# Fitting a helical minibinder to a nuclear transport factor 2 family protein

A tryptophan lies on a strand of the target, offering its broad indole ring to a binding partner. The target is a nuclear transport factor 2 family protein from Corallococcus, and the binder is a 73-residue minibinder with three helices.

Target sequence: MSSGAPAATMTGAPQSQTQGRRQPMLKETHANVESSRSAQSTRARMVDTVYCYFDEVLGQGRLELIDALMTPGVALRGPARPESGAGREGLRRFVRKLRGSAPGVQFALERRAIQGNKVAVRWRAEGSHPGPVPRGLYVFVFEDDRVAELWMHDLDPDSCSAVGLPRRAA

Starting binder: SRERERERLREILREFERSLPLVSEAGVRRALERLKEKGELTEEEVRERAQEARDFNEIVREYREIRRRLAAA

Predicted complex (target, then binder):
């Protein structure tokens, strides 16, 4: 993410622009150095946000954090998206249901990869013993420092054996 | 029915692929090399970010393969 903002801008480099657009030579050279450091800080903040979502929001039910992690109009997408609607409130309803039906559930991230403004995560659910969903994939699409789209894909446990994946850890 | 469920899964996969395409690994590497030539990245950072693009595609390919198998089963 290039920092489209002047060097005085300390956070929230403009999004979707990992390649910078540049201006006069001296300031461009200085901005390029800050853009490289800003891009590294942005990646670290995206990773922190993803872990916070899994550990605190999903794993501890801290719904108040949703406002800090997600844009107001965050879009919930993919086949595992809740029918509770879009936006922060739709996500809050989803998390309430999860915590109510599987209060001991915790999430482990098996793999994580960053590309541009996106973080792809393969996760595993632990502690939902009557529940069957051991794994899934989320893709977080960031706008500045907040998640604007969350793609939600789960494996149906009954379908896992059809493709050779374990239904649950043995 | 089983065929209706498979068609639903195929539609979901098409939506995913349309919305979250694989990234061009070669294109990402070329952009990173240009940033290195401008002094914005080190050689190590180019290697790290190129690997991130490959890792991203591997996760997306894993999802696509799982969904494809489920749509075929």
């Amino acid at each position: 993410m290039s920092s489209g903002a002047p060097a005085a801008t300390m956070t929230g480099a403009p999004q979707s622009q990992t390649q910078g657009r540049r201006q006069p030579m001296l300031k461009e050279t200085h901005a390029n150095v800050e853009s490289s450091r800003s891009a590294q800080s942005t990646r670290a903040r995206m990773v922190d946000t993803v872990y916070c979502y899994f550990d605190e929001v999903l794993g501890q039910g801290r719904l108040e954090l949703i406002d800090a992690l997600m844009t107001p109009g965050v879009a919930l997408r993919g086949p595992a998206r809740p029918e509770s609607g879009a936006g922060r409130e739709g996500l809050r309803r989803f998390v309430r249901k999860l915590r109510g039906s599987a209060p001991g559930v915790q999430f482990a991230l098996e793999r994580r990869a960053i590309q541009g403004n996106k973080v792809a995560v393969r996760w595993r659910a632990e502690g939902s013993h009557p529940g069957p969903v051991p794994r899934g994939l989320y893709v977080f699409v960031f706008e500045d420092d907040r998640v604007a789209e969350l793609w939600m894909h789960d494996l149906d446990p009954d379908s896992c054996s059809a493709v050779g994946l374990p239904r649950r850890a043995a | 029915s089983r065929e209706r469920e498979r068609e639903r899964l195929r539609e979901i996969l098409r939506e995913f692929e349309r919305s979250l395409p694989l990234v061009s690994e070669a294109g990402v590497r070329r952009a990173l090399e240009r940033l290195k030539e401008k002094g914005e990245l080190t050689e190590e950072e180019v290697r790290e970010r190129a690997q991130e693009a490959r890792d991203f595609n591997e996760i997306v390919r894993e999802y696509r393969e799982i969904r494809r198998r489920l749509a075929a089963a």

The tryptophan, W151, belongs to a largely nonpolar stretch of target sheet that includes A113, A120, L137 and V139. Binder F16, S19 and L20 gather around it. Helix 3 lays F56, I59 and Y63 on the sheet, while its E52, D55 and E62 pair with target R43, R111 and R122, respectively.

All structures and effects on binding described here come from computation, and none has been measured. Each mutant is compared with the parent sequence, meaning the best design up to that point, and every change is in the binder.

## 1. Y63→N + R69→G

The double change Y63→N + R69→G is predicted to weaken binding. In the parent sequence, Y63 on helix 3 rests against target L137 and H153 and hydrogen-bonds to the histidine, while R69 bonds to the backbone of target V163. The mutant cannot be placed reliably. Losing either the ring or the arginine could be responsible, and glycine may also loosen the helix.

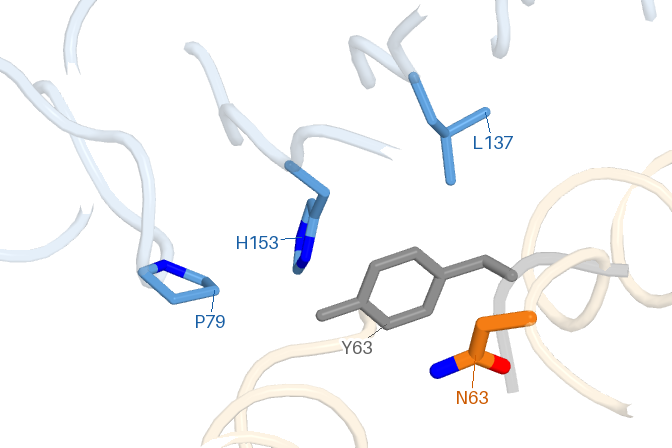
Y63→N beside target P79, L137 and H153, with the old side chain gray, the new one orange and target residues blue. Here and below, any dashes link polar atoms that lie close in one sampled model; the text counts only contacts that most of the models share.

## 2. F56→H

On its own, F56→H is predicted to weaken binding. F56, on helix 3, sits among target A113, Q115, K118, A120 and V139, whereas the histidine mutant has no dependable bound model. A smaller, polar ring probably suits these methyl groups and aliphatic stems poorly. The parent sequence stands.

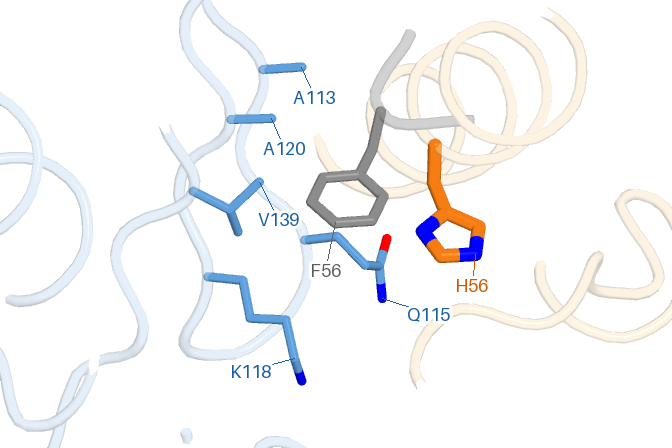
F56→H laid onto the earlier pose, with target A113, Q115, K118, A120 and V139.

## 3. Y63→F

Removing one hydroxyl through Y63→F is predicted to strengthen binding greatly. The hydrogen bond to target H153 disappears and the binder docks differently, its ring now reaching target P79, W151 and M152 as well as L137 and H153. With no hydroxyl to satisfy, the ring can plausibly settle into more nonpolar surroundings. This mutant becomes the parent sequence.

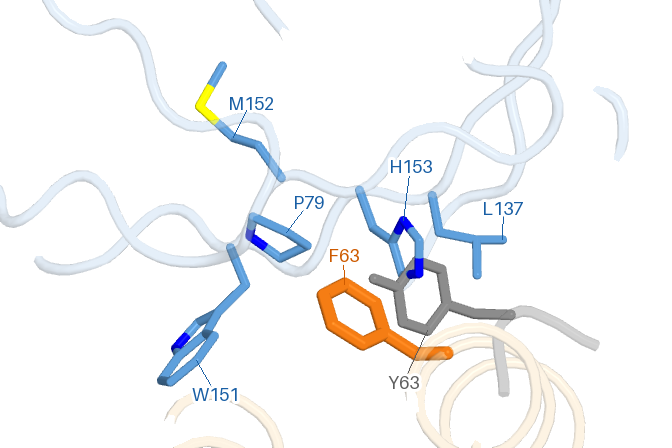
Y63→F among target P79, L137, W151, M152 and H153.

## 4. A53→V + I59→L

Together, A53→V + I59→L are predicted to weaken binding sharply. Both lie on helix 3, where position 53 only grazes target Q115 before and after. I59 contacts target R111, A120 and V121, but leucine meets A120 and L137. The binder shifts: its E45 gains a hydrogen bond to target S36, but E52 loses its packing with target A113 and I114, and F63 leaves target P79. Branching at 59 may matter, although the valine could share the blame.

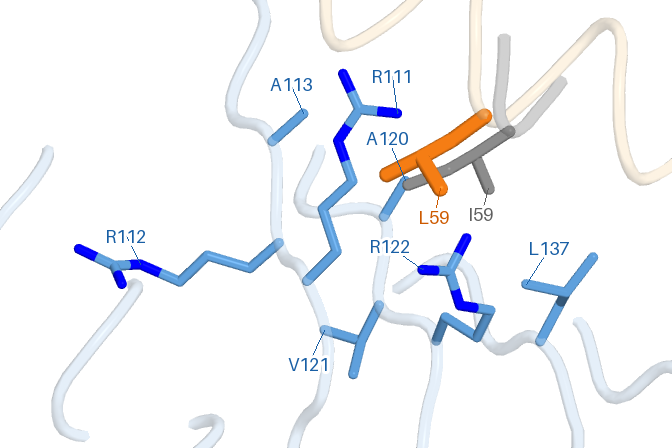
I59→L near target R111, A120, V121 and L137.

## 5. S19→E + E52→V

With S19→E + E52→V, binding is predicted to weaken greatly. S19 on helix 1 touches target W151. E52 on helix 3 forms a salt bridge with target R43 and a hydrogen bond to the backbone of target I114. No reliable complex emerges for the mutant. Valine can make neither polar interaction, and a charge beside the indole may add to the cost.

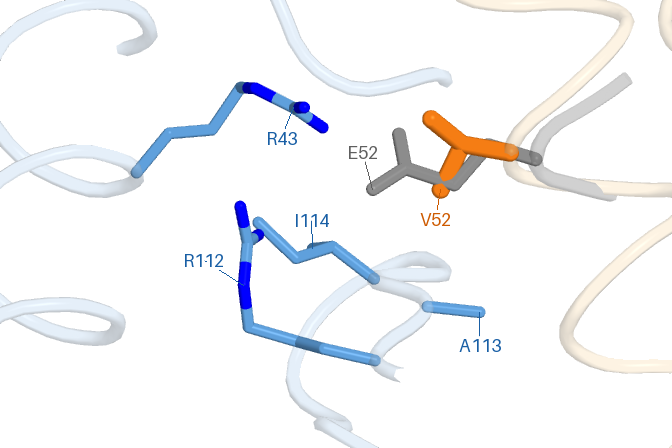
E52→V laid onto the earlier pose, with target R43, R112, A113 and I114.

## 6. V28→M + E62→M

The pair V28→M + E62→M leaves predicted binding about the same and is not kept. Position 28, on helix 2, loses its faint contact with target L26 and Q115. On helix 3, E62 pairs with target R122 and touches L137; in a different docking arrangement, methionine lies against target R122, L137 and L155. Nonpolar contact may compensate for the lost salt bridge.

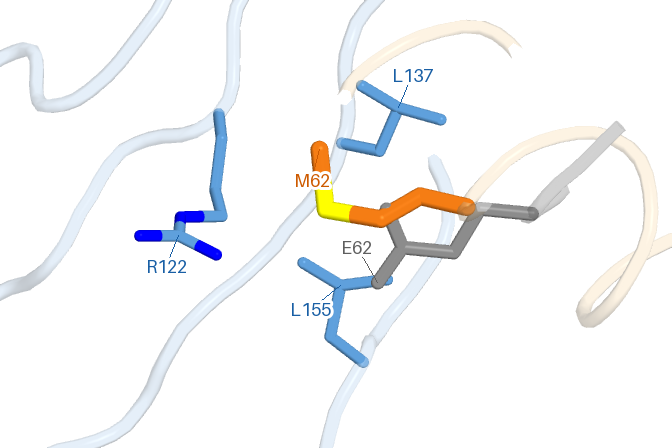
E62→M beside target R122, L137 and L155.

## 7. F16→I + F56→I

Replacing two rings through F16→I + F56→I is predicted to weaken binding severely. F16 on helix 1 leans on target W151, and F56 covers target Q115, K118 and A120. The mutant's placement is uncertain. Isoleucine is also hydrophobic, so the reach or flat shape of at least one ring appears to matter.

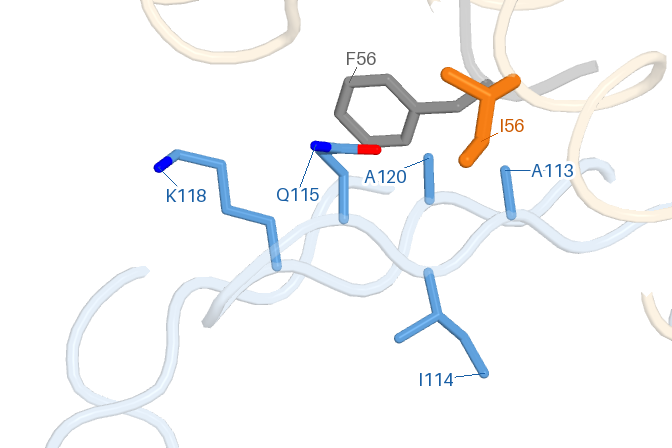
F56→I with target A113, I114, Q115, K118 and A120.

## 8. E40→Y + R49→Y

After E40→Y + R49→Y, predicted binding is essentially unchanged. Loop residue E40 only brushes target V33 and S36, whereas tyrosine touches and hydrogen-bonds to target N32. On helix 3, Y49 removes a positive charge near target R43 but also most of the contact with it. The binder shifts, and its R8 bonds to the backbone of target P79. Gains and losses may cancel, and the parent sequence is retained.

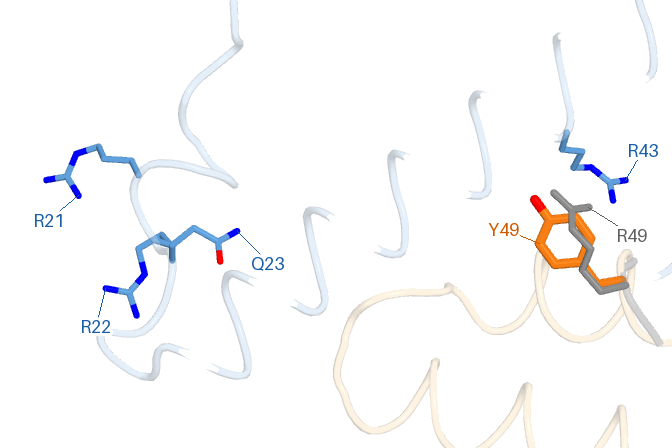
R49→Y near target R21, R22, Q23 and R43.

## 9. L9→Y + L20→I

The combination L9→Y + L20→I is predicted to strengthen binding greatly. L9 on helix 1 has no lasting partner, but tyrosine reaches target P79, H153, A169 and A170 and hydrogen-bonds to H153. Loop residue 20 keeps target K118, V139 and W151 as neighbours, and a shift brings binder F16 onto V139. The added tyrosine surface is a plausible cause, though neither change is tested alone. Both enter the parent sequence.

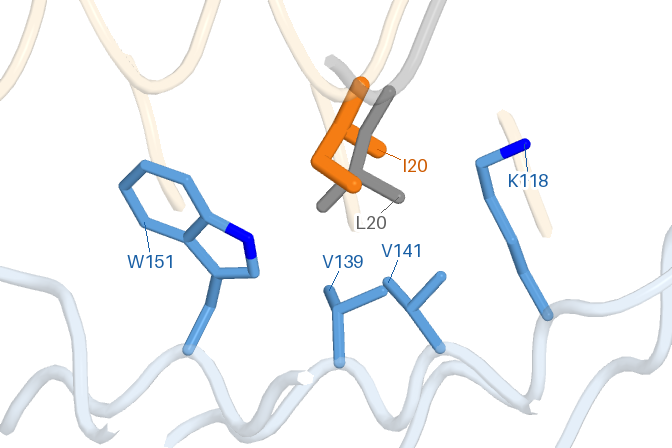
L20→I among target K118, V139, V141 and W151.

## 10. F56→D + I59→V

Introducing F56→D + I59→V is predicted to weaken binding sharply. F56 contacts target A113, Q115, K118 and A120, but aspartate finds no stable partner in the rearranged complex. Position 59 gives up target A120 and V121 and merely skims R111 and A113. Burying a carboxylate is costly, and shortening its neighbour probably erodes the nonpolar face further.

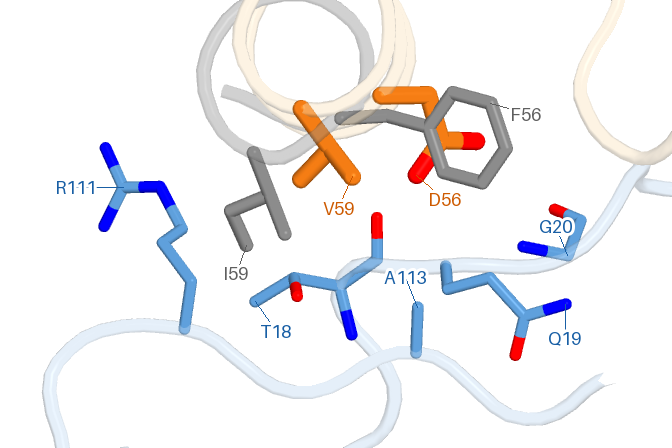
F56→D + I59→V, with the old binder laid onto the new pose near target T18, Q19, G20, R111 and A113.

## 11. V28→R + A53→G

For V28→R + A53→G, the prediction is much weaker binding. Both original residues make only glancing contact with target Q115, and neither replacement engages the target in the altered docking. These contacts do not explain so large an effect. Glycine within helix 3, or arginine on helix 2, may disturb the binder's own fold.

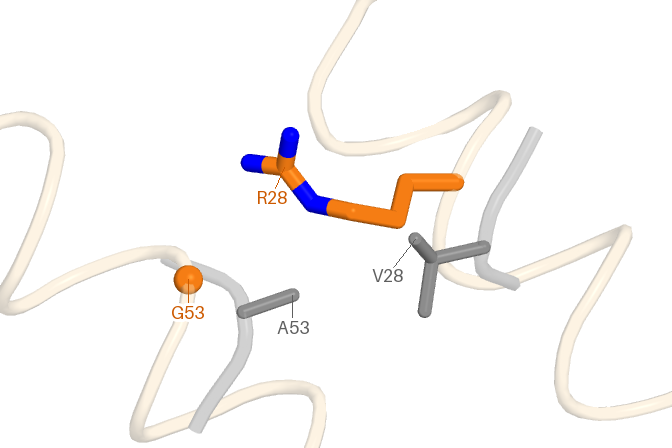
V28→R + A53→G, with the old binder laid onto the new pose.

## 12. I59→F

The single change I59→F is predicted to weaken binding. The binder sits differently, and the ring keeps target R111 but trades A120 and V121 for R112, A113 and R122. Considered alongside the leucine and valine mutants, this suggests a site matched to the size and shape of isoleucine.

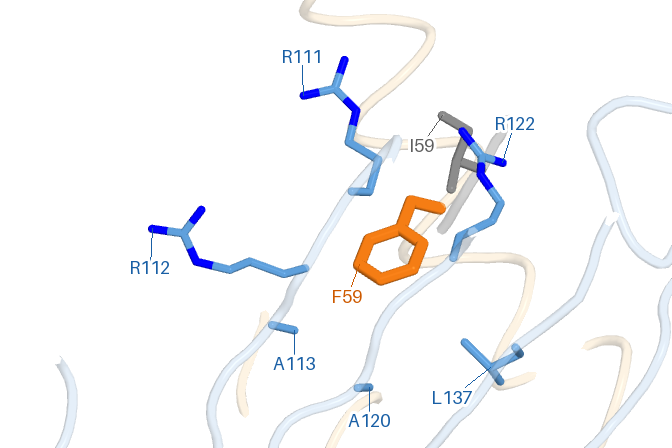
I59→F, with the old binder laid onto the new pose beside target R111, R112, A113, A120 and R122.

## 13. F56→Q + R67→Q

Making F56→Q + R67→Q is predicted to weaken binding greatly. The docking changes, and Q56 just brushes target R112 and A113, abandoning the ring's seat by Q115, K118 and A120. Position 67, farther along helix 3, has no persistent contact in either form, so the missing phenylalanine is the likelier cause.

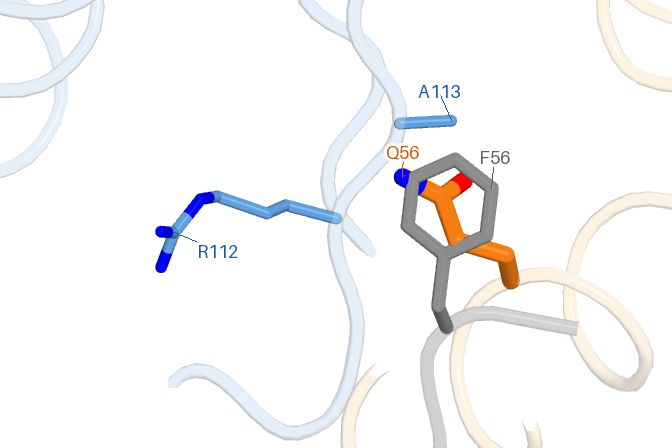
F56→Q, with the old binder laid onto the new pose near target R112 and A113.

## 14. V23→P + E62→L

When V23→P + E62→L are combined, binding is predicted to weaken. Loop residue 23 loses target Q115, and the binder is repositioned. L62 retains target L137 and L155 but cannot form the salt bridge to R122. Since the methionine mutant tolerates losing that bridge, the cause may be proline's rigid backbone or leucine's lack of contact with R122.

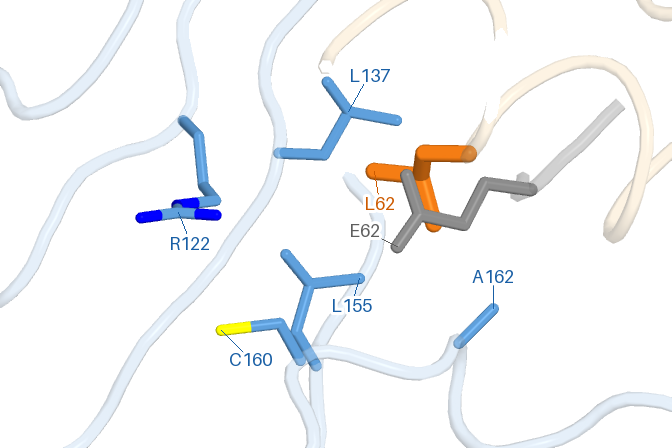
E62→L beside target R122, L137 and L155.

## 15. I66→A + R67→L

Near the end of helix 3, I66→A + R67→L is predicted to strengthen binding. Alanine keeps target H153 but releases L155. Unlike the arginine, L67 engages the target, resting on P79 and bonding through its backbone to H153. Binder L70 also meets P79, while Y9 leaves H153 and I59 leaves target R111. A smaller residue at 66 may let the leucines close around the proline, though the two effects cannot be separated. Both changes are kept.

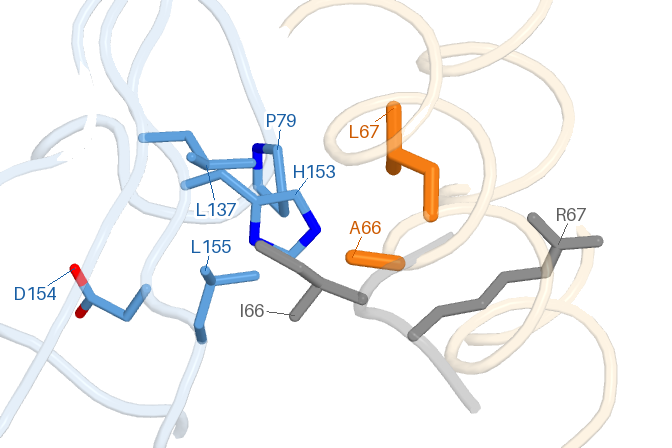
I66→A + R67→L with target P79, L137, H153, D154 and L155.

## What the target wants from a binder

The best design overall carries L9→Y + L20→I + Y63→F + I66→A + R67→L. Its interface is modelled with confidence, and it is predicted to bind much more strongly than the starting binder.

Final binder: SRERERERYREILREFERSIPLVSEAGVRRALERLKEKGELTEEEVRERAQEARDFNEIVREFREALRRLAAA

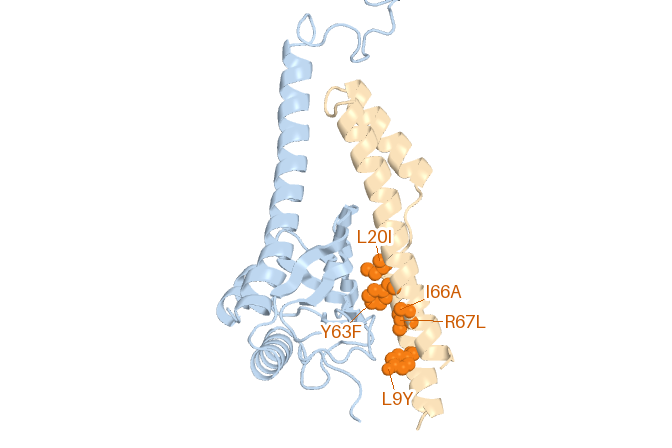
The final complex, with the target pale blue, the binder pale orange and side chains that differ from the start as orange spheres.

The predictions favor a nonpolar core of specific shape. Binder F56 lies by target A113 and A120, I59 over A120 and V121, and F63 between P79, L137 and W151. Binder F16 and I20 cover target V139 and W151. Around target P79, the favored binder arrangement is Y9, L67 and L70, accompanied by a small residue at 66.

At the rim, the preferred design sets acidic residues 52, 55, 58 and 62 against target R43, R111 and R122, although methionine appears acceptable at 62. The predictions argue against polar residues at 56, a hydroxyl on the ring at 63 and a ring at 59. Paired changes also suggest caution with other aliphatic shapes at 59, removing the carboxylate at 52, glycine within helix 3 and proline at 23. Across this surface, well-fitted nonpolar contact appears to count for more than an extra hydrogen bond.